Client: The target is tRNA threonylcarbamoyladenosine biosynthesis protein TsaE from Actinomycetes.

Target sequence: MKRRLETAADTQALGEEIGRTLRAGDVVILDGPLGAGKTTFTQGLARGLQVKGKITSPTFVIAREHRSLVGGPPLIHIDAYRLLDQEGDPFGALDSLDLDSEIDDAVLVAEWGGGLVERIADRHLHVTFDRETAVQEDPTSEARYITWEWVD

Starting minibinder: RREIKVEKEGFRIKALFDEETNTYYFYVTDLDDDSKFYIGISLDEFPLSFDELIDFVIEIVRENL

In silico complex, binder last:
Amino acid sequence: MKRRLETAADTQALGEEIGRTLRAGDVVILDGPLGAGKTTFTQGLARGLQVKGKITSPTFVIAREHRSLVGGPPLIHIDAYRLLDQEGDPFGALDSLDLDSEIDDAVLVAEWGGGLVERIADRHLHVTFDRETAVQEDPTSEARYITWEWVD
Amino acid sequence: RREIKVEKEGFRIKALFDEETNTYYFYVTDLDDDSKFYIGISLDEFPLSFDELIDFVIEIVRENL
Repeated sequence: MKRRLETAADTQALGEEIGRTLRAGDVVILDGPLGAGKTTFTQGLARGLQVKGKITSPTFVIAREHRSLVGGPPLIHIDAYRLLDQEGDPFGALDSLDLDSEIDDAVLVAEWGGGLVERIADRHLHVTFDRETAVQEDPTSEARYITWEWVD
Repeated sequence: RREIKVEKEGFRIKALFDEETNTYYFYVTDLDDDSKFYIGISLDEFPLSFDELIDFVIEIVRENL
């Protein structure tokens, strides 16, 4: 599916719409350049899932769990870019802290689709952010195109 | 199994040191509301003692609650 979104509020609204459809064990991969609206979309997902806490991308935080306010699944928000830039074994670091055991009961969203998170799920929602097409259509535009599809 | 467990200021912290990257990883649970954070700090960039790292991690979490 594809949609042209004019504002950050529109991006949050799409995230909220999709977030209301997600279930425990669902994995969402966000693919796009820095500043394309991935964190804004995740703020929408969090509202749709009705989880606690502000969605931000703070320095040093690799992942954060946001518990449900309504007895639904928690949201695990991962900045996979930081995992991909680390030397050593970032998969081993995740396993060592038992994060894997919590993923089955949560909705996981990763802001970078580097192939890492995709290997841990049978299917995922792939969300692609394109800001360049709208700028080419109208150089003064702040719009972006978002495409989302389930990948098995 | 090289994890260290600490409870301080209302947080439960599991810490693991990765010798290959000289990096501490922290899994932090806020005991008040069960919020969880996963934090990585390189000693190459931040050559802090363990006690200083625990205080730094708590500060990071509090700024993001």

Consultant: All structures and outcomes here are computed predictions rather than measurements, and real binding may differ.

Client: What does Lys14Arg do in the binder's second strand?

Consultant: It is predicted to be neutral, so the starting design remains the running best. Either positive side chain forms a salt bridge with target Asp98, which probably makes them interchangeable here.

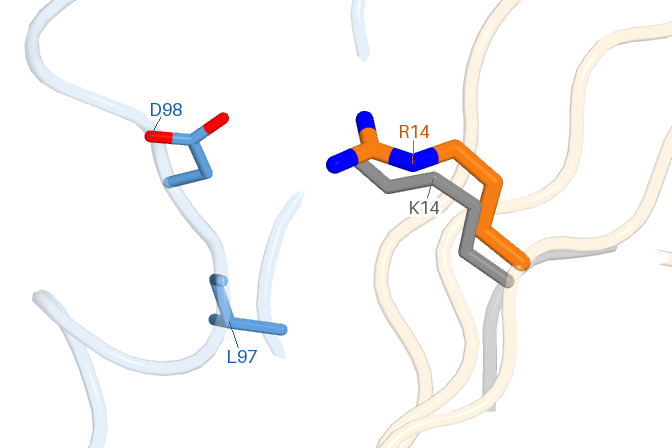
Lys14Arg near target Leu97 and Asp98, with the old side chain gray, the new one orange and target residues blue. Here and below, any dashes link polar atoms that lie close in one sampled model; the text counts only contacts that most of the models share.

Client: And Phe46Val, in a binder loop?

Consultant: The calculation favors it, and it becomes the running best. Both residues rest against target Phe60, but with valine, binder Ile41 also reaches that ring. The smaller side chain may let neighboring nonpolar groups gather more closely around it.

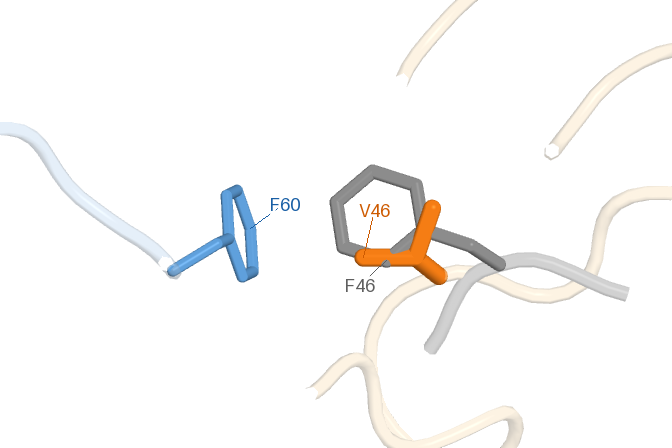
Phe46Val beside target Phe60.

Client: What about Tyr38Trp, in the fourth strand?

Consultant: It is strongly favored and carried forward. The backbone hydrogen bonds to target Ile62 and Ala63 persist. Tyrosine touches target Ala63, Leu97 and Leu99, whereas tryptophan lies against Ala63, Arg64, Leu94, Leu99 and Glu102 and hydrogen-bonds to the Leu97 backbone. Binder Leu16 also gains contact with target Ser96 and Leu97, and binder Tyr25 with target Pro90. The larger ring probably fills the space between the target's strand and helix, anchored by its NH group.

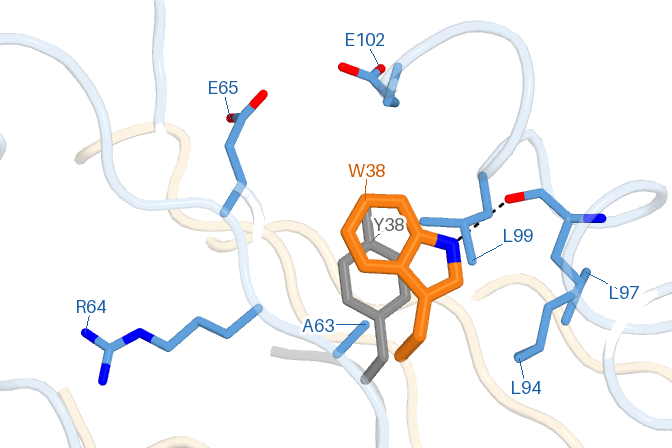
Tyr38Trp among target Ala63, Arg64, Leu94, Leu97, Leu99 and Glu102.

Client: How does Trp38Val compare?

Consultant: It is predicted to be strongly deleterious, so tryptophan stays. Valine keeps the backbone pairing and touches target Ile62, Ala63 and Leu97, but misses Leu94 and Leu99 and cannot make the side-chain hydrogen bond. The contacts just gained by binder Leu16 and Tyr25 disappear too. Strand pairing apparently cannot compensate.

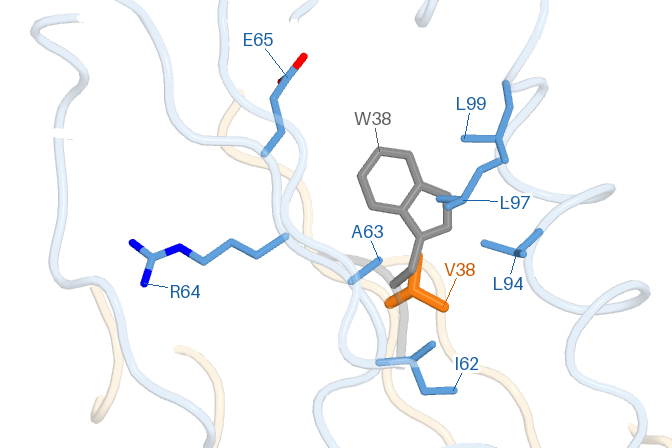
Trp38Val with target Ile62, Ala63, Leu94, Leu97 and Leu99.

Client: What happens with Val46Ile?

Consultant: The prediction is neutral, and valine is retained. Isoleucine meets target Phe60 just as valine does, so either branched, nonpolar residue seems adequate. A new contact between binder Arg1 and target Ala93 brings no evident advantage.

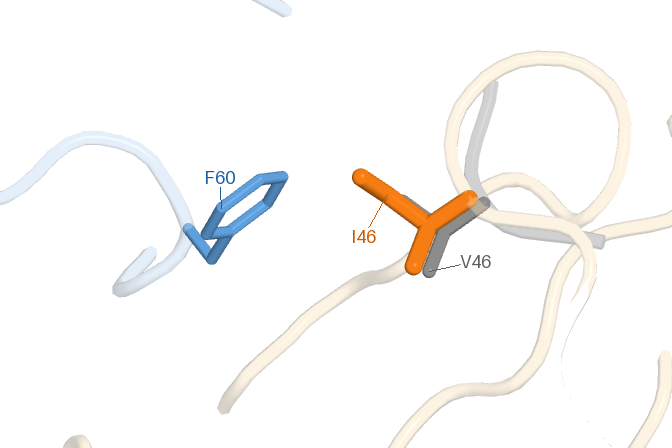
Val46Ile next to target Phe60.

Client: And the double mutant Ala15Phe+Trp38Leu?

Consultant: The calculation disfavors it, and neither mutation is kept. In the second strand, alanine only grazes target Leu97, and phenylalanine finds no consistent partner. Leucine preserves the backbone pairing but touches only target Ile62 and Ala63, losing tryptophan's reach to the helix. That loss is a plausible cause, though the two mutations are not tested separately.

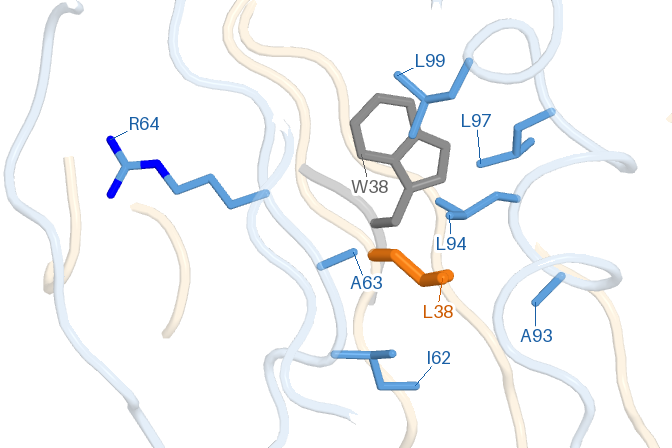
Trp38Leu amid target Ile62, Ala63, Leu94, Leu97 and Leu99.

Client: How does Trp38Phe fare?

Consultant: It is predicted to be deleterious, leaving the running best unchanged. Phenylalanine contacts target Ile62, Ala63, Pro90, Ala93 and Leu94, but has no donor for the Leu97 backbone. The salt bridge from binder Lys14 to target Asp98 also goes. An aromatic ring alone seems unable to replace tryptophan's shape and hydrogen bond.

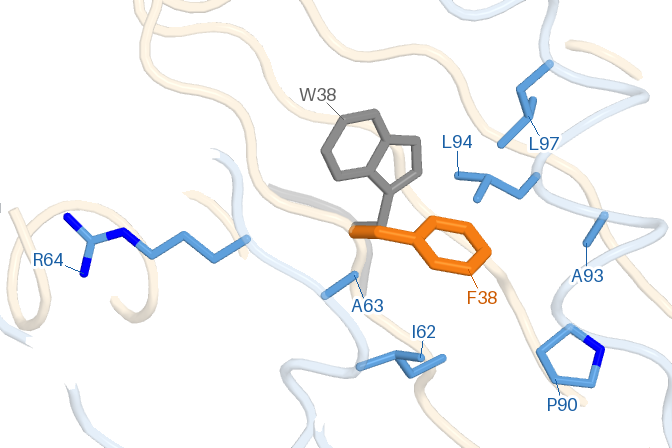
Trp38Phe with target Ile62, Ala63, Pro90, Ala93, Leu94 and Leu97.

Client: What about Asp34Lys, in the fourth strand?

Consultant: This one is predicted to be neutral and is not adopted. Both side chains lie against target Arg67. Reversing a charge beside arginine might seem costly, but the aspartate forms no salt bridge with it, which may explain the tolerance.

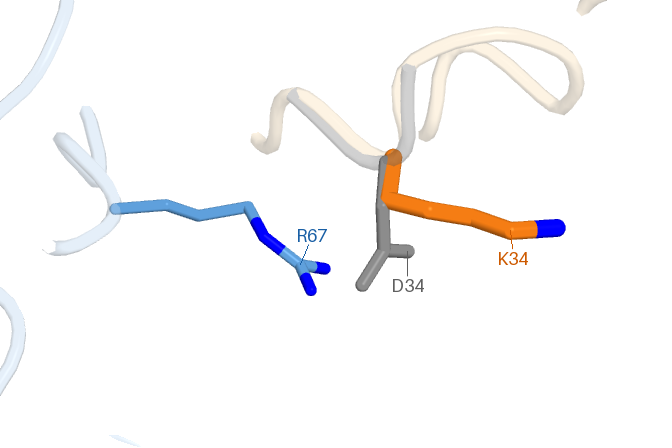
Asp34Lys beside target Arg67.

Client: And Ile39Ser, further along that strand?

Consultant: It is strongly disfavored, so isoleucine remains. Isoleucine sits against target Phe60 and Val61, while with serine the binder cannot be placed reliably, leaving no new contacts to interpret. A small polar group is presumably a poor cover for this hydrophobic patch.

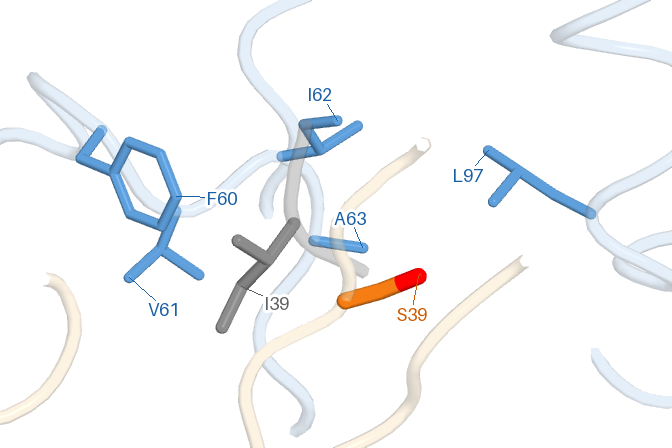
Ile39Ser with target Phe60, Val61 and Ile62.

Client: What does Trp38Ile give?

Consultant: A strongly deleterious prediction, and tryptophan stays. Like valine, isoleucine keeps the strand pairing and touches target Ile62, Ala63 and Leu97, but gives up Leu94, Leu99 and the hydrogen bond to Leu97. Supporting contacts from binder Leu16 and Tyr25 are lost again. Both beta-branched residues appear too short for this space.

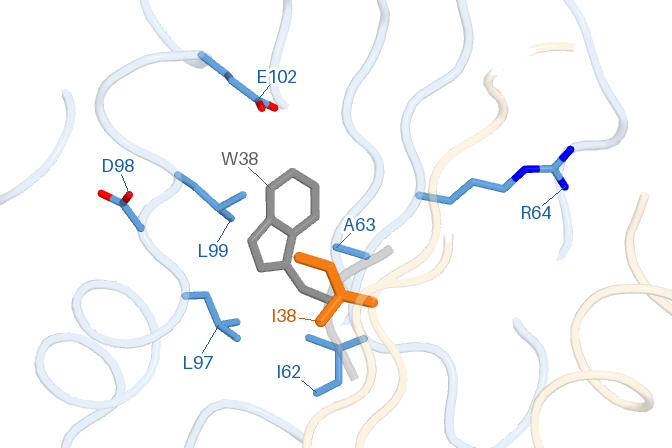
Trp38Ile among target Ile62, Ala63, Leu97, Leu99 and Glu102.

Client: How about Leu16Val, in the second strand?

Consultant: The calculation strongly disfavors it, and leucine is kept. Leucine reaches target Ser96 and Leu97, whereas the shorter valine makes no lasting contact. Target Asp98 also loses binder Lys14 and Tyr27, and target Pro90 loses binder Tyr25. Leucine's reach may help seat this whole side of the sheet.

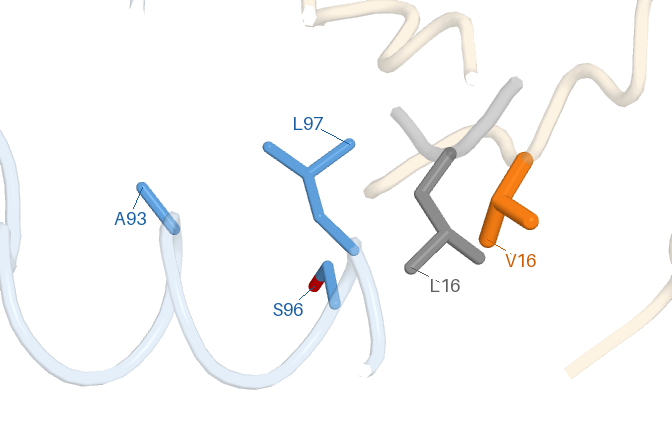
Leu16Val facing target Ala93, Ser96 and Leu97.

Client: And Leu16Ser?

Consultant: It is predicted to be deleterious, so the running best stands. Serine only brushes target Ser96, and binder Tyr27 loses contact with target Leu97 and Asp98. Insufficient reach again seems likely. The penalty is smaller than with valine, perhaps because binder Lys14 keeps its salt bridge.

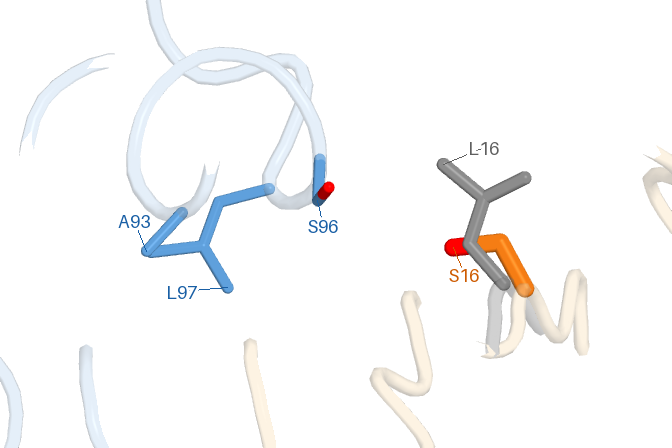
Leu16Ser near target Ala93, Ser96 and Leu97.

Client: What happens with Leu16Tyr+Lys36Gly?

Consultant: Together they are predicted to be neutral and are not carried forward. Tyrosine retains the contacts with target Ser96 and Leu97 and adds Ala93. In the fourth strand, glycine preserves the backbone hydrogen bond to target Glu65 but forfeits lysine's salt bridges to Glu65 and Glu102. A gain may offset a loss, or both mutations may matter little.

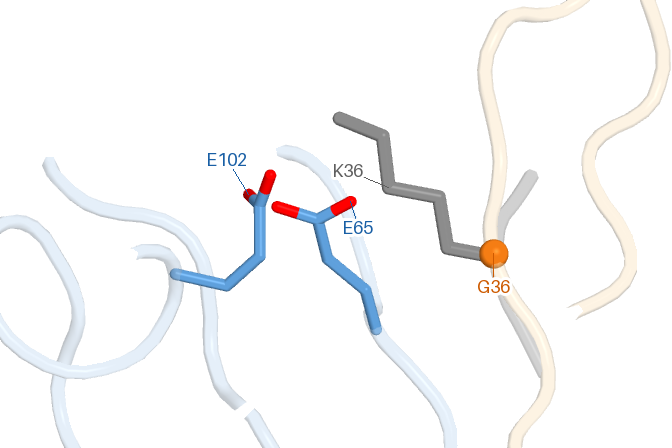
Lys36Gly with target Glu65 and Glu102.

Client: How does Ile39Val compare?

Consultant: The calculation has no clear preference, so isoleucine stays. Valine still covers target Phe60 and Val61, although binder Leu16 loses target Ser96 and binder Lys36 loses its salt bridge to target Glu102. Set beside the serine mutant, this suggests that nonpolar character matters more here than one extra carbon.

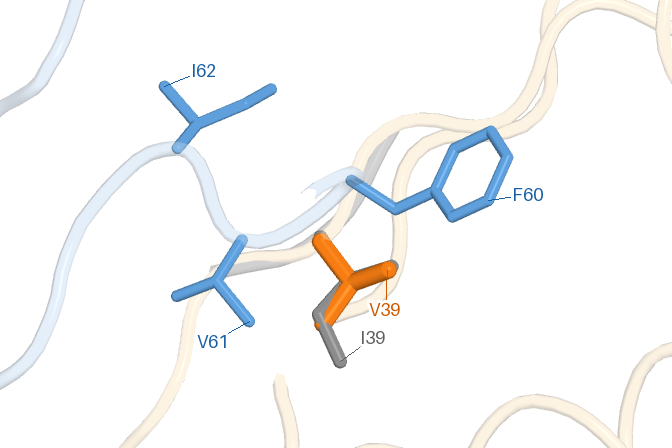
Ile39Val beside target Phe60, Val61 and Ile62.

Client: What about Glu3Pro+Thr21Gly, both in binder loops?

Consultant: The pair is predicted to be beneficial and becomes the running best. Position 3 merely trades a faint contact with target Ser96 for one with Leu97. Threonine skims target Gln86, Glu87 and Gly88, whereas glycine hydrogen-bonds to Gln86 through its backbone. Binder Thr23 now bonds to that glutamine too, and binder Asp18 touches target Gly88 and bonds to the Asp89 backbone, while binder Asp33 loses its salt bridge to target Lys52. Glycine may let the loops approach and proline may stiffen the binder, but neither can be credited alone.

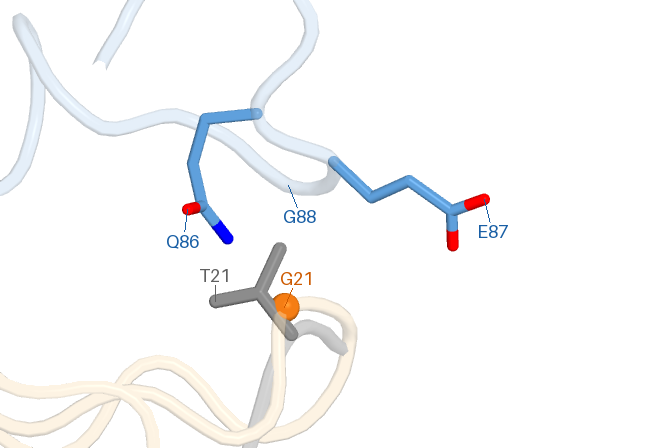
Thr21Gly alongside target Gln86, Glu87 and Gly88.

Client: And Glu45Ile, in the loop after the fourth strand?

Consultant: It is predicted to be neutral, and glutamate is retained. The salt bridge to target Arg82 disappears, and isoleucine makes no stable contact in its place. That ion pair seems to contribute little, as is common when water competes for the charges.

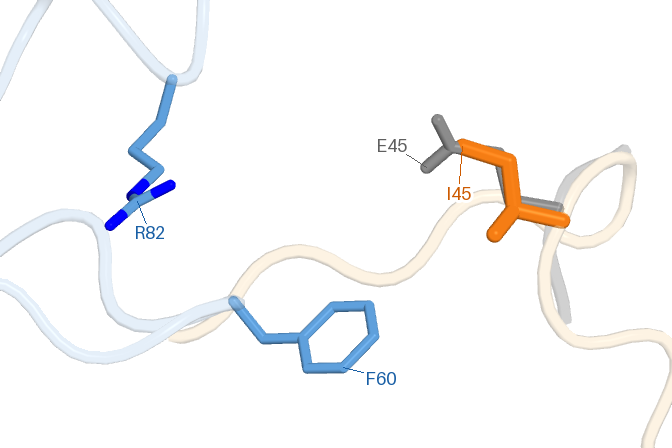
Glu45Ile with target Phe60 and Arg82.

Client: Which design is best overall?

Consultant: The one carrying Glu3Pro+Thr21Gly+Tyr38Trp+Phe46Val, which the calculation strongly favors over the start, with a confidently predicted interface.

Its sequence is: RRPIKVEKEGFRIKALFDEEGNTYYFYVTDLDDDSKFWIGISLDEVPLSFDELIDFVIEIVRENL

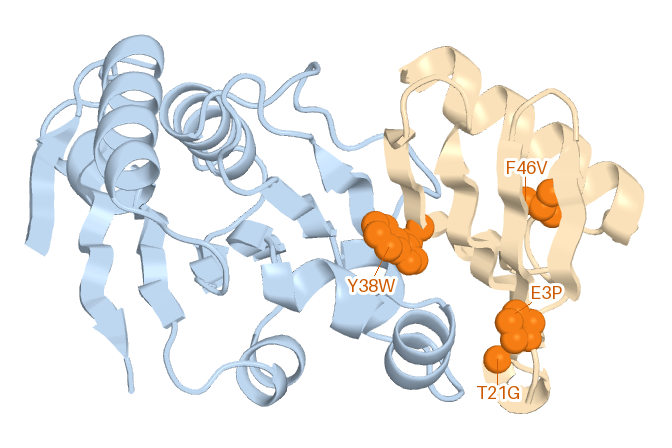
The whole final complex, with the target pale blue, the binder pale orange and side chains that differ from the start as orange spheres.

Client: So what does this target want from a binder?

Consultant: The predictions favor a binder strand whose residues 36, 38 and 40 pair with the target backbone between Phe60 and Glu65. On that framework, binder position 38 does best with tryptophan, which spans the gap to the target helix and bonds to the Leu97 backbone. Binder position 39 needs a nonpolar residue, isoleucine or valine, over target Phe60 and Val61, while position 46 suits the same two residues better than phenylalanine. Binder position 16 needs enough reach to meet target Ser96 and Leu97, as leucine and possibly tyrosine provide. Binder Pro3 and Gly21 are favored as a pair, accompanied by hydrogen bonds to the target loop around Gln86.

The predictions argue against smaller residues at binder position 38, especially beta-branched ones, short side chains at 16 and serine at 39. The mutations tried at charged binder positions 14, 34 and 45 make little difference, so close nonpolar fit around the paired strand appears to deserve priority.